The target was a PilZ domain-containing protein from Hydrocarboniphaga. The binding site lay mainly along an arginine-rich helical stretch near its C-terminus, with contributions from nearby loops.

Target sequence: MSADAQRRAAFRVPVPDPNWIAATLLGDDGQAAGAIVLDLSRIGLSARLSGEIELPRGTRLRCRLVLEDAPIETEVTVRHCGNTSDSTRLGMEFTALSPLHDSAISRAVFRLQRYLLRRKRGRPGLLR

The starting design was a 63-residue minibinder with two helices joined by a loop: DEEFEAFLRIFREFELDAREFLRELREGDIDDDDAEDIRRILRTFRRPKRFYRKVVREYLRQQ

All structures and binding outcomes described here were computed, and none was measured experimentally. Each mutant was made from the best design so far, termed the parent.

## D17E/I41P

Binder Asp17, in the first helix, formed salt bridges with target Arg107 and Arg111, touched Phe110 and hydrogen-bonded through backbone to Arg114. Binder Ile41, in the second helix, lay against target Phe110, Gln113 and Leu117. Benchmarked against the parent, the mutant ranked far lower for predicted binding. No reliable complex emerged. Proline may have disrupted the helix, although the mutations were not separated.

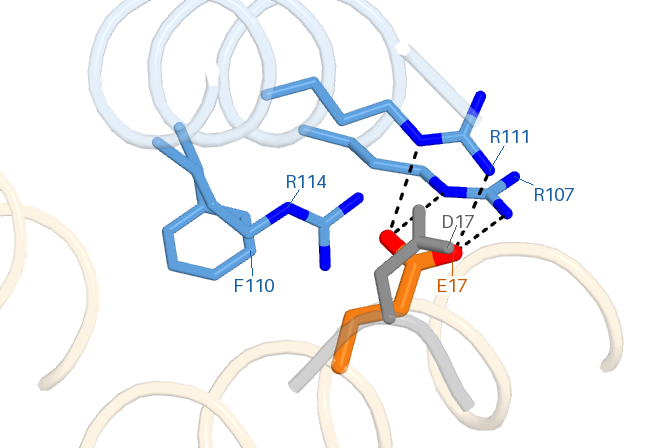
D17E near target Arg107, Phe110, Arg111 and Arg114, with the old side chain gray, the new orange and target residues blue. The close-ups each come from a single predicted structure, whose polar contacts are dashed; only those that persist from model to model count as bonds in the text.

## A18E/R43L

Binder Ala18, in the first helix, grazed target Phe110, while Arg43, in the second, had no stable partner. The pair greatly weakened the predicted interaction, and the binder could not be placed with confidence. A carboxylate beside the aromatic ring may have been unfavorable, but R43L could also have contributed.

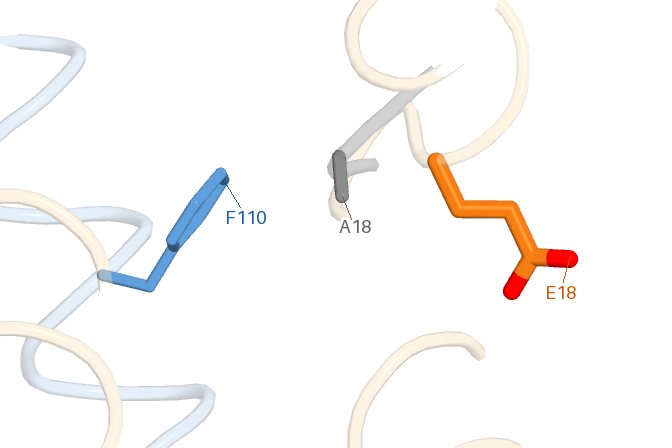
A18E beside target Phe110, with the mutant superposed on the parent's pose.

## D17E/D34P

Binder Asp17 faced the target arginines, and Asp34, early in the second helix, paired with target Lys120 and touched Leu117 and Arg121. Predicted affinity sank far below the parent's, and the pose shifted. Glu17 retained both salt bridges but not the hydrogen bond, whereas Pro34 kept only target Leu117. Losing the charge at position 34, or distorting the helix there, was a plausible cause.

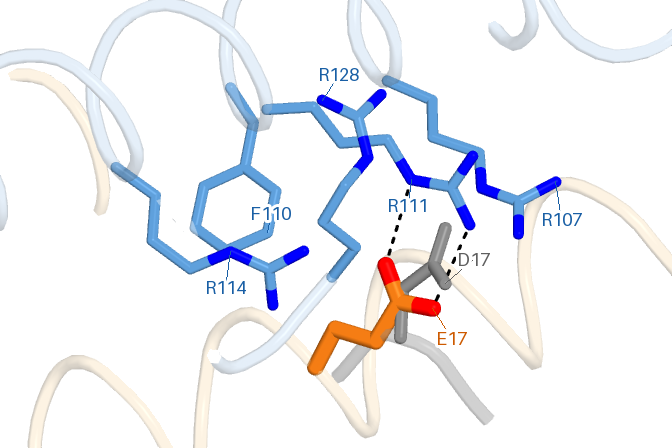
D17E with target Arg107, Phe110, Arg111, Arg114 and Arg128.

## E20D/I41P

Binder Glu20, in the first helix, formed salt bridges with target Arg114 and Arg118, and Ile41 rested on the Phe110 patch. The binder bearing both mutations greatly underperformed the parent in the prediction, with no dependable pose. The recurrence of Pro41 cast suspicion on it, though the shorter Asp20 may also have reached its partners poorly.

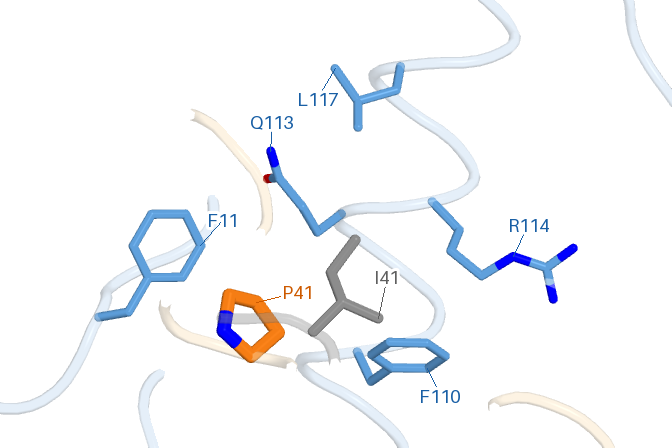
I41P with target Phe11, Phe110, Gln113, Arg114 and Leu117.

## I10V/I30Y

Binder Ile10, in the first helix, contacted target Leu100, Ser103 and Ala104, while Ile30, in the loop, made no lasting contact. This mutant was a stronger predicted binder and became the parent. Val10 preserved the old contacts, and Tyr30 lay against target Leu117, Arg118 and Arg121, hydrogen-bonding to Arg118. Binder Asp31 also gained a salt bridge to target Arg121. Tyrosine, which can both stack on arginine and hydrogen-bond to it, was the likelier source of the gain.

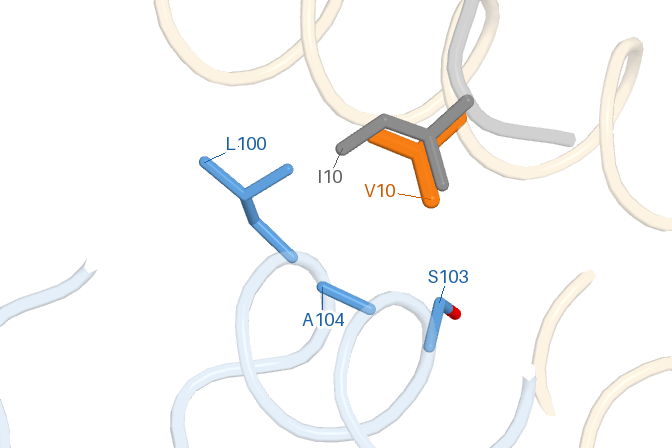
I10V with target Leu100, Ser103 and Ala104.

## R43Q

Binder Arg43 had no persistent contact with the target. Against the parent, R43Q ranked about equally for predicted binding and was not retained. Gln43 likewise found no partner, suggesting that the charge here mattered little.

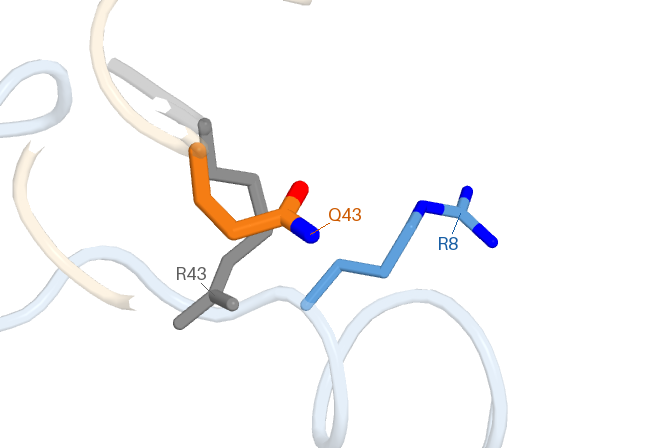
R43Q near target Arg8.

## F14G/R40V

In the starting complex, binder Phe14, in the first helix, sat against target Ser106, Arg107 and Phe110. Binder Arg40, in the second, touched target Phe11. The mutations severely weakened the modelled interaction, leaving no credible pose. Glycine removed a central aromatic ring and favors helices poorly, which could explain the loss, although Val40 was not tested alone.

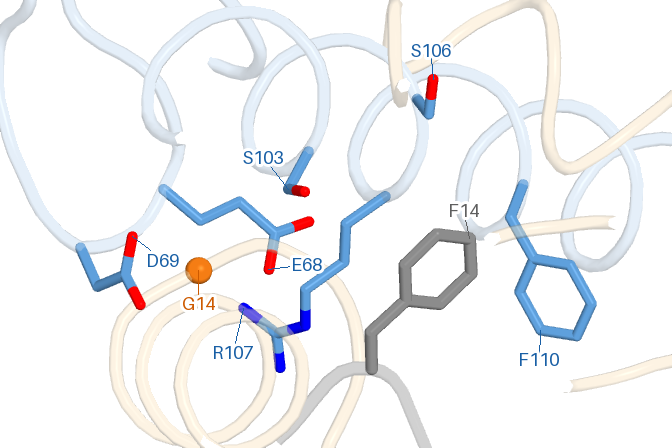
F14G near target Ser106, Arg107 and Phe110, with the mutant superposed on the parent's pose.

## E3Q/D31F

Binder Glu3, near the N-terminus, touched target Leu100, and the loop residue Asp31 paired with target Arg121. Predicted affinity fell below the parent's. Gln3 lost its contact, while Phe31 merely leaned on target Arg121. Both mutations removed negative charge from a binder facing a basic surface, and either may have been costly.

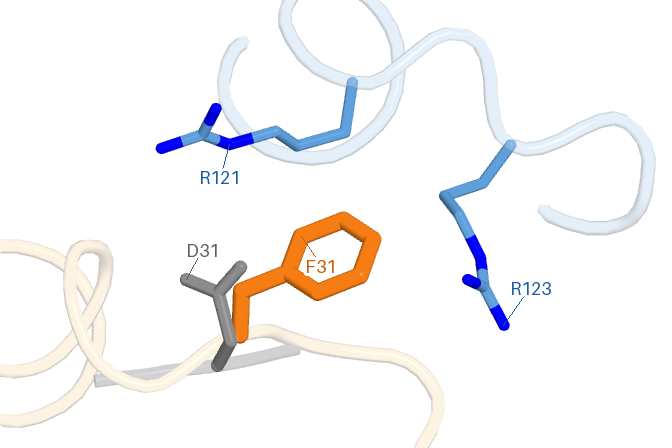
D31F with target Arg121 and Arg123.

## F51L

Binder Phe51, in the second helix, lay against target Pro99 and Asp102. The binder bearing F51L outperformed the parent in predicted binding and replaced it. Leu51 kept the same partners, and binder Phe7 lost its contact with target Ser103. The contacts did not explain the gain, though the smaller side chain may have fitted more easily.

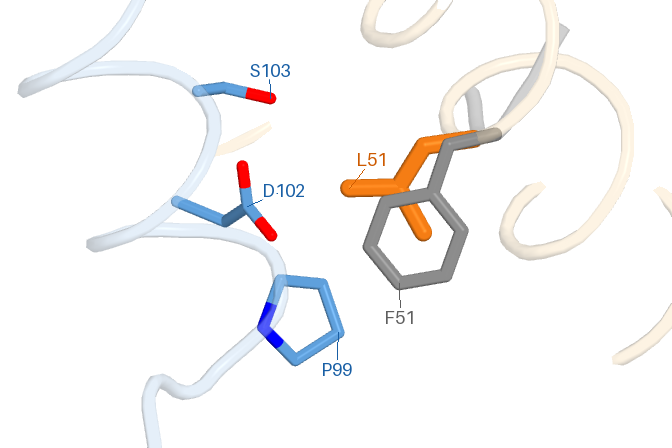
F51L with target Pro99, Asp102 and Ser103.

## R47D

Binder Arg47, in the second helix, formed a salt bridge with target Asp102 but also lay close to the like-charged target Arg42. R47D was a far weaker predicted binder than the parent. Asp47 engaged neither residue, and binder Asp17 and Glu20 lost salt bridges to target Arg111 and Arg114, respectively. The pairing with Asp102 apparently outweighed any repulsion from Arg42.

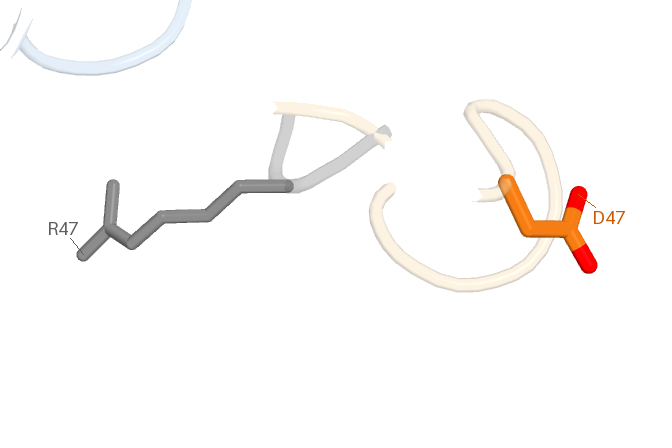
R47D, with the parent superposed on the new pose and no target residue near enough to be drawn.

## D29E/R43Q

Binder Asp29, in the loop, paired with target Arg118 and touched Arg123, while Arg43 only brushed target Phe11. The mutant ranked about level with the parent for predicted binding and was set aside. Gln43 had no stable contact. Glu29 bridged both target arginines, but binder Glu20 lost its bridge to target Arg114, perhaps offsetting any benefit.

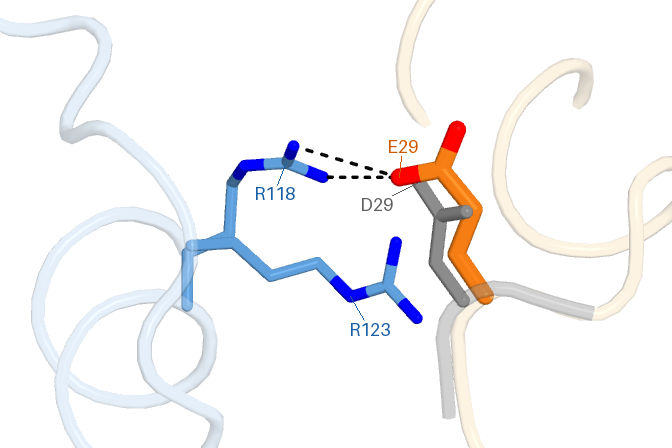
D29E with target Arg118 and Arg123.

## D17E/R47D

Binder Asp17 paired with target Arg107 and Arg111 and touched Phe110, while Arg47 paired with target Asp102. Together the mutations weakened the predicted interaction. Glu17 kept its salt bridges, Asp47 had no partner, and the pose shifted, drawing binder Ala6, Phe7 and Val10 off target Leu100. Since R47D alone had caused a larger loss, it probably accounted for this one.

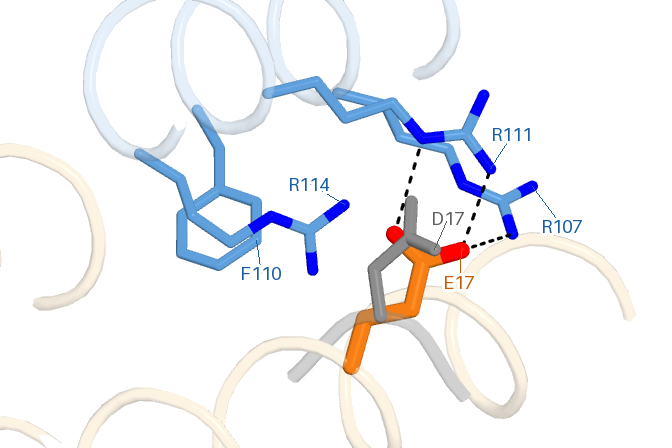
D17E with target Arg107, Phe110, Arg111 and Arg114.

## D17Y/I38R

Binder Asp17 held its two salt bridges, and Ile38, in the second helix, lightly touched target Leu117. Computed affinity dropped far below the parent's. Tyr17 contacted target Phe110, Arg111 and Arg128, hydrogen-bonding to the backbone of the last, but could form no salt bridges. Arg38 found no partner. The pair made the binder more positive, which probably suited this basic site poorly.

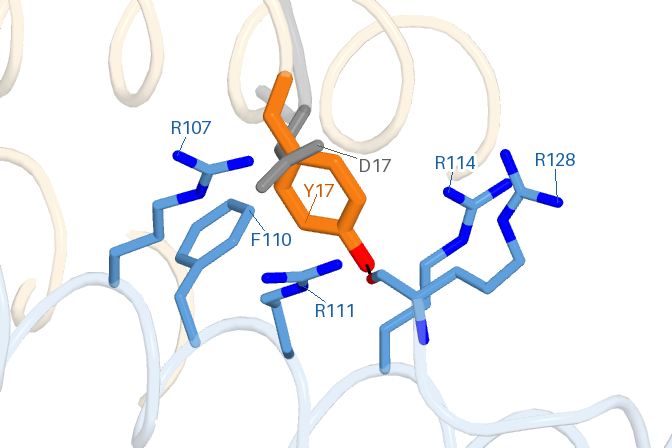
D17Y with target Arg107, Phe110, Arg111, Arg114 and Arg128.

## E24Q/R43K

Binder Glu24, late in the first helix, paired with target Arg114 and Arg118, and Arg43 grazed target Phe11. The mutant performed much like the parent in the prediction and was not kept. Gln24 and Lys43 only skimmed target Arg114 and Arg7, respectively. Binder Glu20 and Asp29 also lost salt bridges, suggesting that several of these exposed pairings were dispensable.

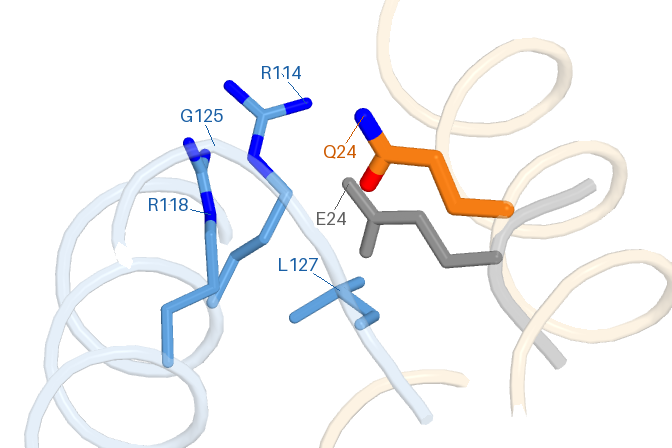
E24Q with target Arg114, Arg118, Gly125 and Leu127.

## I38V/R47D

Binder Ile38 lay at the edge of target Leu117, and Arg47 paired with target Asp102. This mutant was predicted to bind far more weakly than the parent. Val38 made only glancing contacts with target Phe110, Gln113 and Leu117, and Asp47 made no steady ones. The pose shifted, and binder Phe7 and Val10 left target Leu100. R47D, similarly damaging alone, was the probable cause.

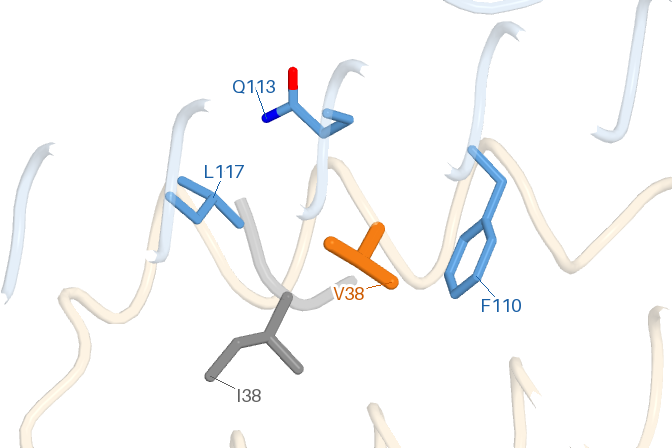
I38V with target Phe110, Gln113 and Leu117.

## F21Y/P48L

Binder Phe21, in the first helix, lay against target Phe110 and Arg114, while Pro48, within the second, scarcely reached target Ser103 and Ser106. The mutant ranked higher for predicted binding and became the parent. Tyr21 added contact with target Arg118, and Leu48 settled against target Ser103, Ser106 and Arg107. Replacing proline may have both regularized the helix and filled a gap, but the two contributions were not separated.

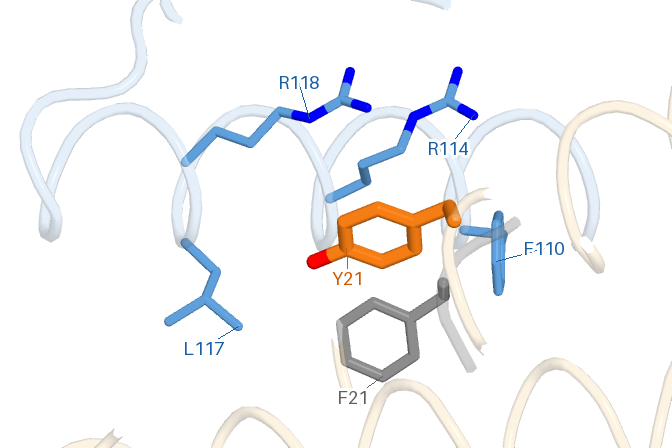
F21Y with target Phe110, Arg114, Leu117 and Arg118.

## R40F/I41Q

Binder Arg40 touched target Phe11, and Ile41 covered target Phe110, Gln113 and Leu117. These mutations sharply weakened the predicted interaction, and no trustworthy complex was obtained. A polar amide probably suited the largely hydrophobic patch poorly, though Phe40 may have shared responsibility.

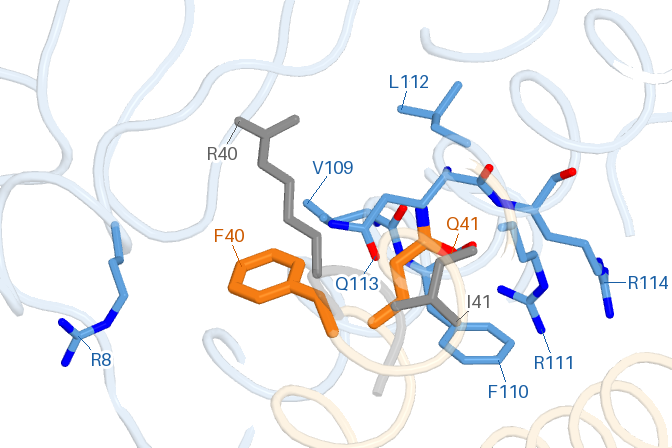
R40F/I41Q near target Val109, Phe110, Gln113 and Arg114, with the mutant superposed on the parent's pose.

## Requirements of the site

The best design carried I10V/F21Y/I30Y/P48L/F51L. It ranked far above the starting design for predicted binding, and its interface was modelled with confidence.

Final sequence: DEEFEAFLRVFREFELDAREYLRELREGDYDDDDAEDIRRILRTFRRLKRLYRKVVREYLRQQ

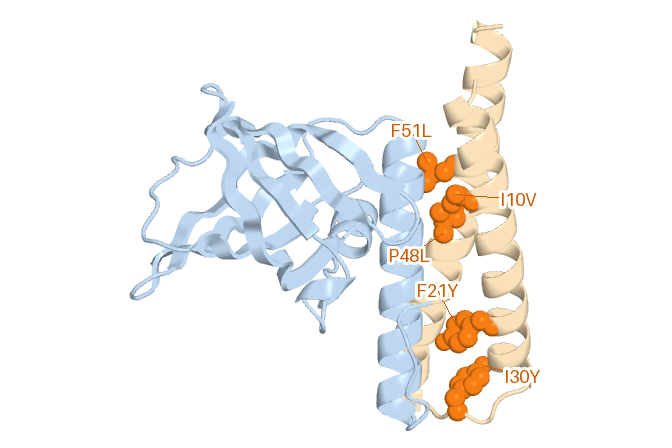
The final complex, with the target pale blue, the binder pale orange and the mutated side chains as orange spheres.

The predictions favored hydrophobic enclosure of target Phe110, provided by binder Phe14, Ala18, Tyr21, Leu22, Ile41 and Phe45. They also favored leucine at binder positions 48 and 51, against the target surface from Asp102 to Arg107, and tyrosine at 21 and 30, against target Arg114, Arg118 and Arg121. Of these gains, only Leu51 was isolated.

The favored designs kept binder Arg47 opposite target Asp102, and acidic Asp34 and Asp37 opposite target Lys120. Other charges seemed less critical: binder position 24 tolerated glutamine, 29 glutamate, and 43 glutamine or lysine, while the salt bridges of Asp17 were absent from the final model.

The clearest change to avoid was aspartate at binder position 47. On the evidence of double mutants only, the predictions also disfavored proline at 34 or 41, glycine at 14, polar residues at 18 or 41, and paired mutations that made the binder more positive without compensation at the interface.